# Fitting an antibody to the charged face of a PilZ domain

Arginine and lysine are awkward side chains to cover: their charged tips need water or a polar partner, while their stems can pack against nonpolar groups. On this PilZ domain-containing protein they lie among hydrophobic residues on a surface of strands, so an antibody Fv has to accommodate both kinds of chemistry.

Target sequence: MSDSRASSRLPVAWRAAIQVAPGRIVPAKVINFSASGIQMQCAVMLREKQAYQMMMEVPSQRDASVRTRVVFTATCVYTILSGSEYRSGMKSSDYPPEHRELLQSWGG

Starting Fv: VH: QVQLQQSGAEVMKPGASVKISCKGTGYRSSSLITEWVKQRPGHGLERIGEIFLVNGLANYNEKFRGKATFTADKSSKTAYMQLSSLTSEDSAVYYCARGWSIGYYMEYWGQGTSVTVSS VL: DVLMTQTPLSLPVSLGDQASISCRSSQSSLNSINDFDLEWYLQKPGQSPKLLIYKDSNRASGVPDRFSGSGSGTDFTLKISRVEAEDLGVYYCFQDLPFLSTFGGGTKLEIK

Co-folded model of the target and the binder:
Amino acid sequence: MSDSRASSRLPVAWRAAIQVAPGRIVPAKVINFSASGIQMQCAVMLREKQAYQMMMEVPSQRDASVRTRVVFTATCVYTILSGSEYRSGMKSSDYPPEHRELLQSWGG
Amino acid sequence: QVQLQQSGAEVMKPGASVKISCKGTGYRSSSLITEWVKQRPGHGLERIGEIFLVNGLANYNEKFRGKATFTADKSSKTAYMQLSSLTSEDSAVYYCARGWSIGYYMEYWGQGTSVTVSS
Amino acid sequence: DVLMTQTPLSLPVSLGDQASISCRSSQSSLNSINDFDLEWYLQKPGQSPKLLIYKDSNRASGVPDRFSGSGSGTDFTLKISRVEAEDLGVYYCFQDLPFLSTFGGGTKLEIK
């Protein structure tokens, strides 16, 4: 019915990965980023309310060829089939403190 | 001035296990992913997998699941790889590599650790 | 499963020649989820590999400008404009897709 609006979301195209089972990590793409979470694409349907370990590659604003791999925990809020892929809204948590400035440069 | 120092060469018997270390110096904390690579004599490079030193999250090439086990000690910036149930197919040089200045690309490589499995 | 095919396996040259090494991926780098970066590494005899090129065409620090990388999608090329003795060794392309990375089989650059 009504959507749950987070802070303003920034369209991005960041390579990512998500651990869907012990020892099994699959590729993903972060397509929106905000202070409260991300929207991502992957080929696997996630389970709502489940927490997942994720990695995303966050580019430097100064030099897009420099990227930092940020490991964090995200909880699936929703997942929908969109074409041949799933789009999942995720609530992010526990970003490493050393990446705070980088993430804040992107509105995080 | 980033350096990766691997443990010394090992000569092992079949069925044994070996643990290889990769210690980094000159790092700031932001570059904490260690890649492990295998190279058999006369063969190319083969990715084994990687570990995040910050939390011990490990990912393995499916070929090496059950063969290789990664651990890490974040405070000493040391990653470890254990190879179990050694066979002659495990005789190789094993490299560790890490990213730093340009992100996660394998910019820095250890000197390699030779493992020889002989009967 | 992504395959990385390098050609040729062996590339004999004279010093001063131009050299060209090809790498082909079974999957396009333009795929929205599996968009990989292509890297090139050189392993000189008795040494650890060294990064030459990252993100398809960017030279790593200290790499001479006679090395250039190009390509996208499935086909990638490393060129050396004038081969020097220090360039001899085995070149590997590397498909860098987080947690799913794969090396090519290698190309040995050697003197005729």

All structures and binding effects here are computed, not measured. Antibody residues are labelled heavy or light and numbered sequentially along each chain; unlabelled residues belong to the target. Each variant is made from the running best and compared with it.

## 1. Heavy Y105H

Q: What happens when a smaller ring replaces this CDR-H3 tyrosine?

A: The modelled interface holds about level. The tyrosine's hydrogen bond to R67 disappears and histidine finds no steady partner, suggesting that this bond contributes little. The starting design remains the running best.

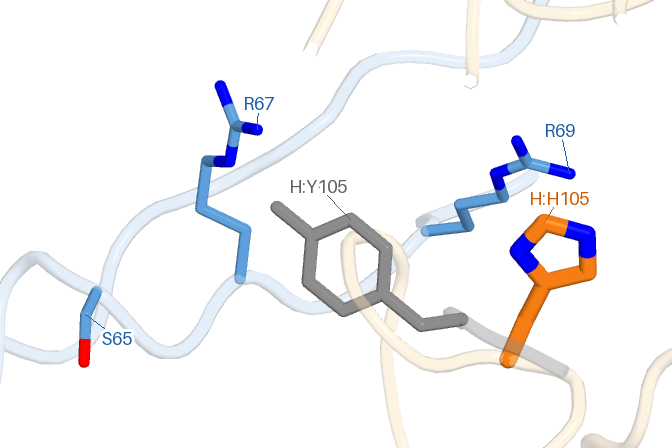
Heavy Y105H beside S65, R67 and R69, with the old side chain gray, the new one orange and target residues blue. These views use one predicted model apiece and draw its polar contacts as dashes; some don't hold up in repeat predictions, and the text doesn't count them.

## 2. Heavy Y104K + light F36W

Q: How do a lysine in CDR-H3 and a larger ring in CDR-L1 fare?

A: The pair is predicted to weaken binding and is dropped. Heavy Y104 hydrogen-bonds to R15, E57 and R67, whereas lysine makes no lasting contact, perhaps repelled by the arginines. Light 36 only grazes R15 with either ring.

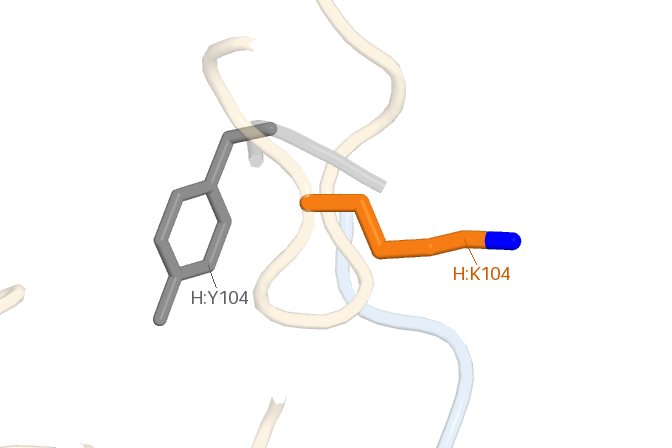
Heavy Y104K, with the old binder laid onto the new pose and no target residue close enough to draw.

## 3. Light N31D + D37E

Q: What follows from adding one acid to CDR-L1 and lengthening another?

A: The modelled interface improves, giving a new running best. Light E37 keeps the salt bridge to R67 and trades the one to R15 for packing against it. Light 31 has no steady contact before or after, while heavy S31 gains a hydrogen bond to H99. Extra reach or extra negative charge could be helping.

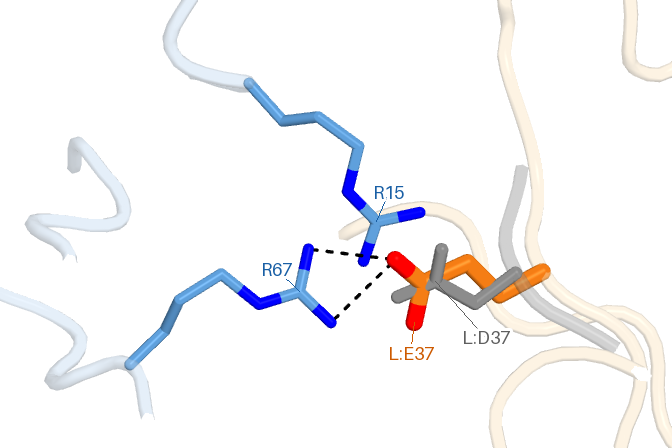
Light D37E with R15 and R67.

## 4. Heavy I33R + light E37Q

Q: What if CDR-H1 gains a positive charge while CDR-L1 loses a negative one?

A: This is predicted to weaken binding severely, and the variant, which cannot be placed reliably, is discarded. Heavy I33 had packed against R69, where arginine would bring like charges together. Glutamine cannot preserve light E37's salt bridge to R67. Either could be responsible.

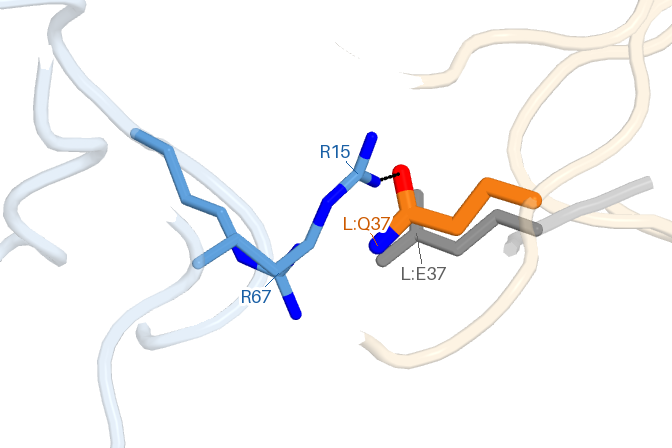
Light E37Q with R15 and R67.

## 5. Heavy L57F

Q: How does an aromatic ring compare with leucine in CDR-H2?

A: It is predicted to strengthen binding and is carried forward. Leucine packs against V71; phenylalanine keeps that contact and reaches Q53, probably covering the strand surface more fully. Elsewhere, heavy V54 meets E98 and light E37 regains its salt bridge to R15, though heavy R65 loses a hydrogen bond to the G23 backbone.

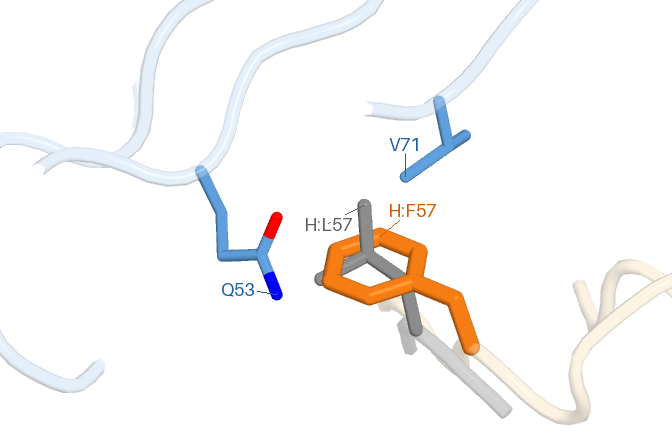
Heavy L57F with Q53 and V71.

## 6. Light P98I

Q: What does isoleucine do in place of the CDR-L3 proline?

A: The modelled interface deteriorates sharply, so proline stays. Both residues pack against R15, M55 and E57, so local contacts do not explain the result. Proline's ring may hold the loop in a shape that supports its neighbours: light L100 loses V26, and light E37 loses its salt bridge to R15.

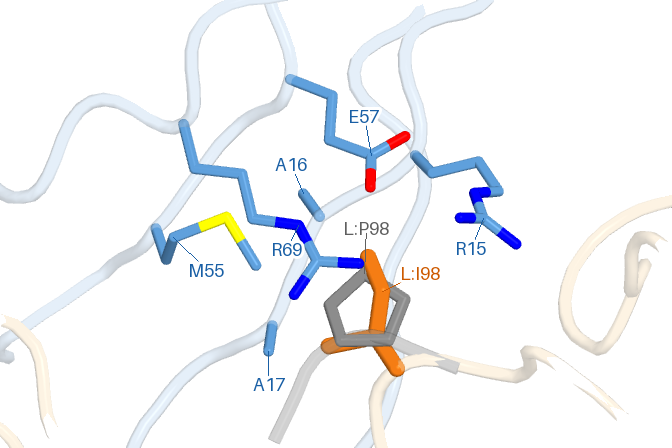
Light P98I near R15, M55, E57 and R69.

## 7. Heavy F57W + Y104S

Q: What comes of enlarging one aromatic residue and removing another?

A: Binding is predicted to weaken, and neither change is kept. Tryptophan adds I25 and M54 to the contacts with Q53 and V71. Heavy 104 has no steady contact here as tyrosine or serine. The contacts leave the decline unexplained, but touching more residues is evidently no guarantee.

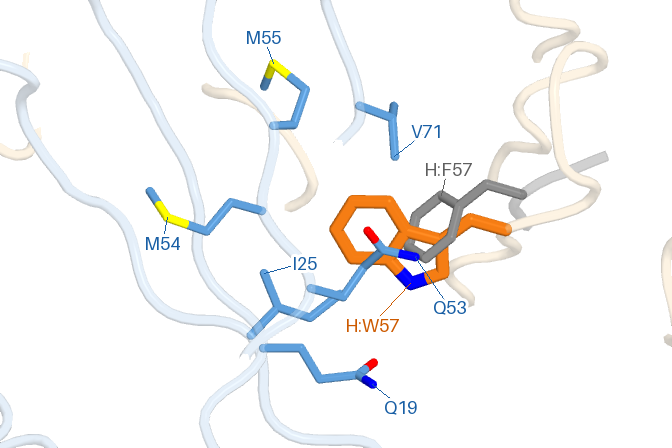
Heavy F57W near I25, Q53, M54 and V71.

## 8. Light P98Q + F99R

Q: How does CDR-L3 respond to polar side chains?

A: The modelled interface deteriorates drastically, leaving no trustworthy pose, and the running best stands. Light F99 had rested on A17, I25 and M55, a nonpolar patch that probably suits arginine poorly. The proline is lost too, so the blame cannot be divided.

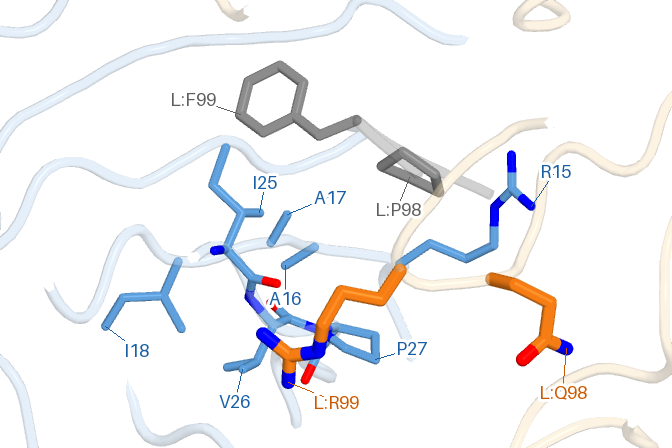
Light P98Q + F99R laid onto the earlier design's pose, near R15, A17, I25 and P27.

## 9. Light E37R + D96A

Q: What happens when one light-chain acid becomes basic and another neutral?

A: The changes are predicted to weaken binding greatly and are rejected; no dependable pose emerges. Light E37 had paired with R15 and R67, and light D96 with R69. Removing these acids and adding an arginine plausibly turns attraction into repulsion.

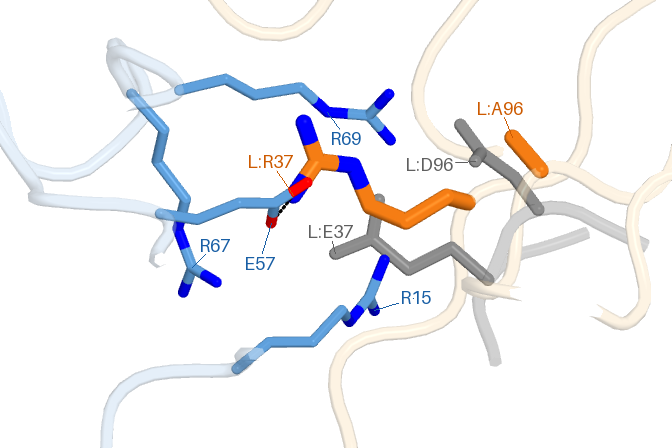
Light E37R + D96A near R15, E57, R67 and R69.

## 10. Heavy E50V + Y105W

Q: What is the effect of making these heavy-chain positions more hydrophobic?

A: The modelled interface deteriorates, and the pair is set aside. Heavy E50 only brushes R69, and valine has no steady contact. Tryptophan skims S65 and R67 without the tyrosine's hydrogen bond. Since that bond seemed dispensable in variant 1, added bulk or lost charge is a likelier cause. Heavy F52 also loses R69, and heavy V54 leaves P96 and E98.

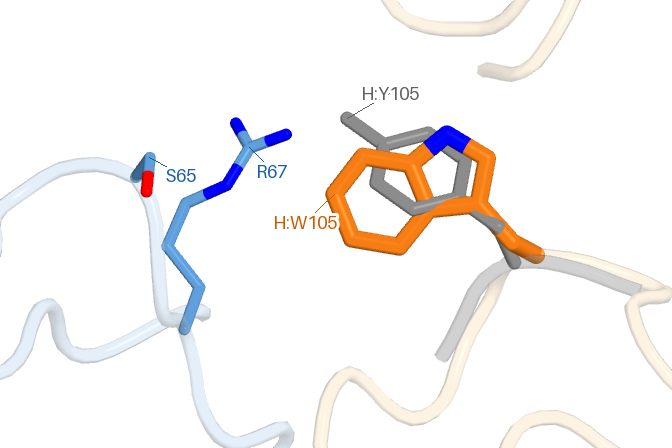
Heavy Y105W with S65 and R67.

## 11. Light I33D + E37D

Q: How do aspartates behave at these CDR-L1 positions?

A: They are predicted to weaken binding substantially and are not retained. Light I33 nestles against P27, A28, Q41, C42 and E85; aspartate holds none of them, and the loop's bonds to K29 vanish. Light D37 pairs with R67 but not R15. The starting design accommodated that shorter acid, making the lost isoleucine the stronger suspect.

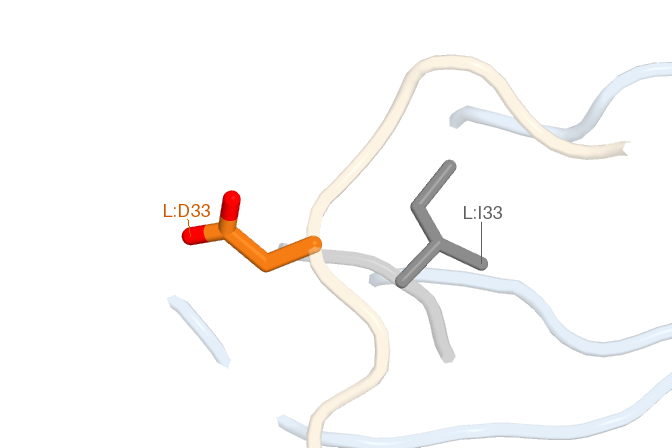
Light I33D, with the old binder laid onto the new pose and no target residue near enough to draw.

## 12. Heavy N55T + light D35M

Q: What results from threonine in CDR-H2 and methionine in CDR-L1?

A: The modelled interface deteriorates, leaving the running best unchanged. Methionine keeps the backbone hydrogen bond to R15 and packs against R15 and K29, but forfeits the salt bridge to K29. Heavy 55 is marginal near P96 either way. Packing seems a poor substitute for charge pairing here, although the changes are not tested separately.

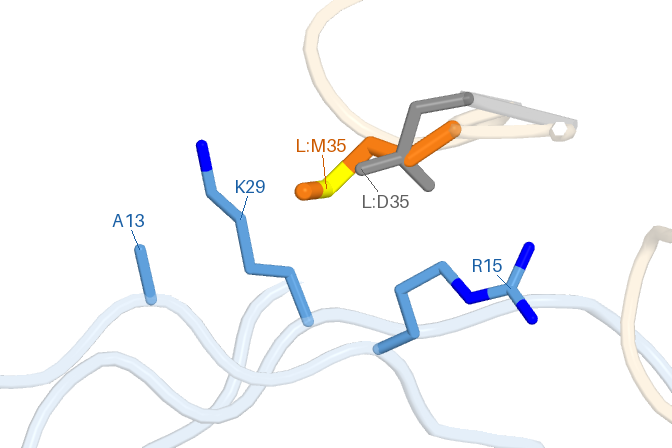
Light D35M with A13, R15 and K29.

## 13. Heavy G103M + light F99L

Q: What if CDR-H3 gains a side chain while CDR-L3 trades a ring for leucine?

A: The combination is predicted to strengthen binding and becomes the running best. Leucine covers A17, I25 and M55 just as phenylalanine did, so this patch appears not to need a ring. Heavy M103 grazes R67 and R69, where glycine grazed only R67. These small differences do not reveal which change helps.

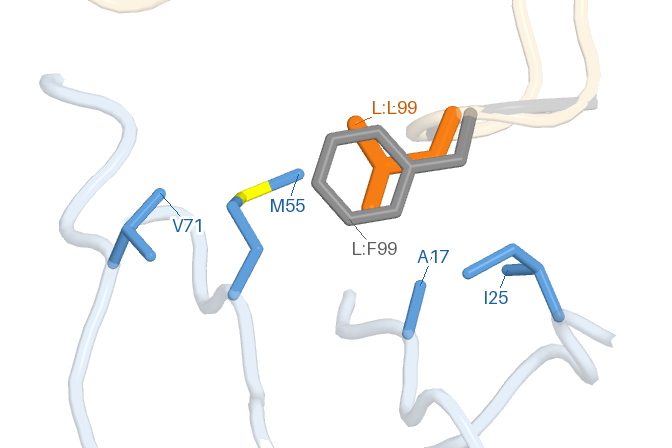
Light F99L with A17, I25, M55 and V71.

## 14. Heavy S31T

Q: What does an extra methyl group do in CDR-H1?

A: Predicted binding is essentially unchanged, and serine stays. Threonine exchanges the hydrogen bond to H99 for packing against the helical residues E98 and H99, apparently an even trade.

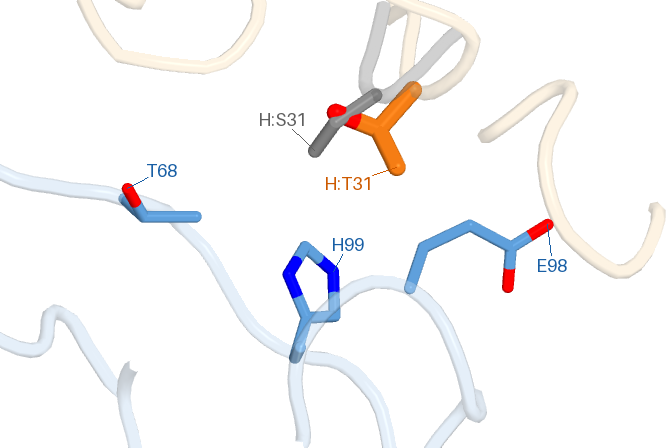
Heavy S31T with T68, E98 and H99.

## 15. Light P98I + L100S

Q: How does isoleucine in CDR-L3 fare alongside a nearby serine?

A: The modelled interface deteriorates steeply, and the variant is dropped. Light I98 keeps R15 but swaps M55 and E57 for P27. Serine loses the leucine's packing on I25, V26 and P27. Light P98I was already costly alone, so the serine's share is unknown.

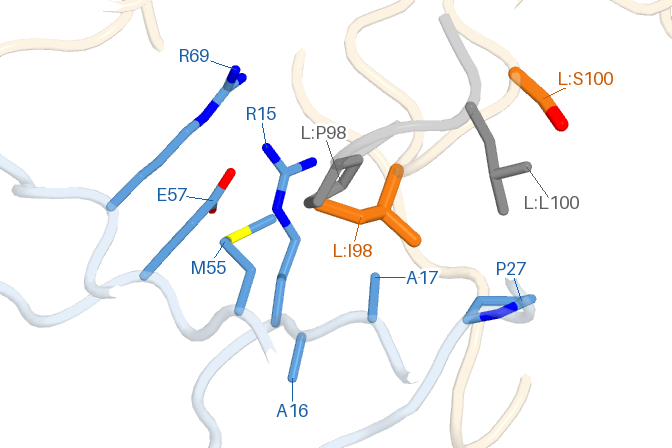
Light P98I + L100S near R15, P27, M55 and E57.

## 16. Heavy M103R + light P98I

Q: And what if that isoleucine is paired with arginine in CDR-H3?

A: The pair is predicted to weaken binding heavily and is not adopted. Heavy R103 packs against V66 instead of skimming R67 and R69. Light I98 adds A16 and P27 to the proline's contacts, yet heavy V54 and heavy N59 lose their packing. This again fits a structural role for proline, with the arginine's effect unresolved.

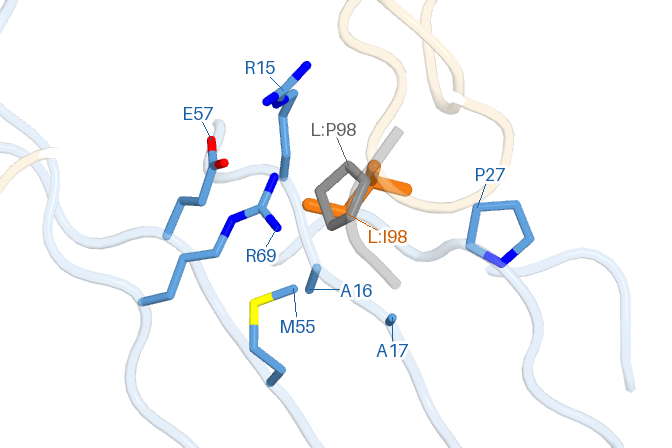
Light P98I near R15, A16, P27, M55 and E57.

## What this target wants

The best design overall is variant 13, which carries heavy L57F + G103M and light N31D + D37E + F99L. Its modelled interface is confidently placed and far better than the starting one.

Final Fv: VH: QVQLQQSGAEVMKPGASVKISCKGTGYRSSSLITEWVKQRPGHGLERIGEIFLVNGFANYNEKFRGKATFTADKSSKTAYMQLSSLTSEDSAVYYCARGWSIMYYMEYWGQGTSVTVSS VL: DVLMTQTPLSLPVSLGDQASISCRSSQSSLDSINDFELEWYLQKPGQSPKLLIYKDSNRASGVPDRFSGSGSGTDFTLKISRVEAEDLGVYYCFQDLPLLSTFGGGTKLEIK

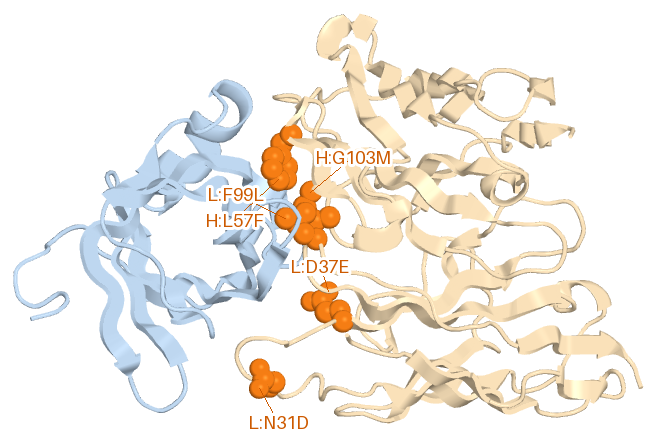
The final complex, with the target pale blue, the binder pale orange and side chains that differ from the start as orange spheres.

The predictions favor acids facing the target's basic residues: light D35 at K29, light E37 at R15 and R67, and light D96 at R69. Around them they favor nonpolar packing, with light I33 against P27 and C42, light L99 on A17, I25 and M55, and light L100 along I25 to P27. On the heavy chain, I33 covers R69, F52 covers M55 and V71, and F57 extends to Q53.

The best-isolated preferences are proline over isoleucine at light 98 and phenylalanine over leucine at heavy 57. Heavy 31 tolerates threonine, and heavy 105 histidine. Evidence from paired changes is less certain, but it argues against adding positive charge near the target's arginines, removing the acids that face its basic residues, or putting polar side chains on its hydrophobic patches.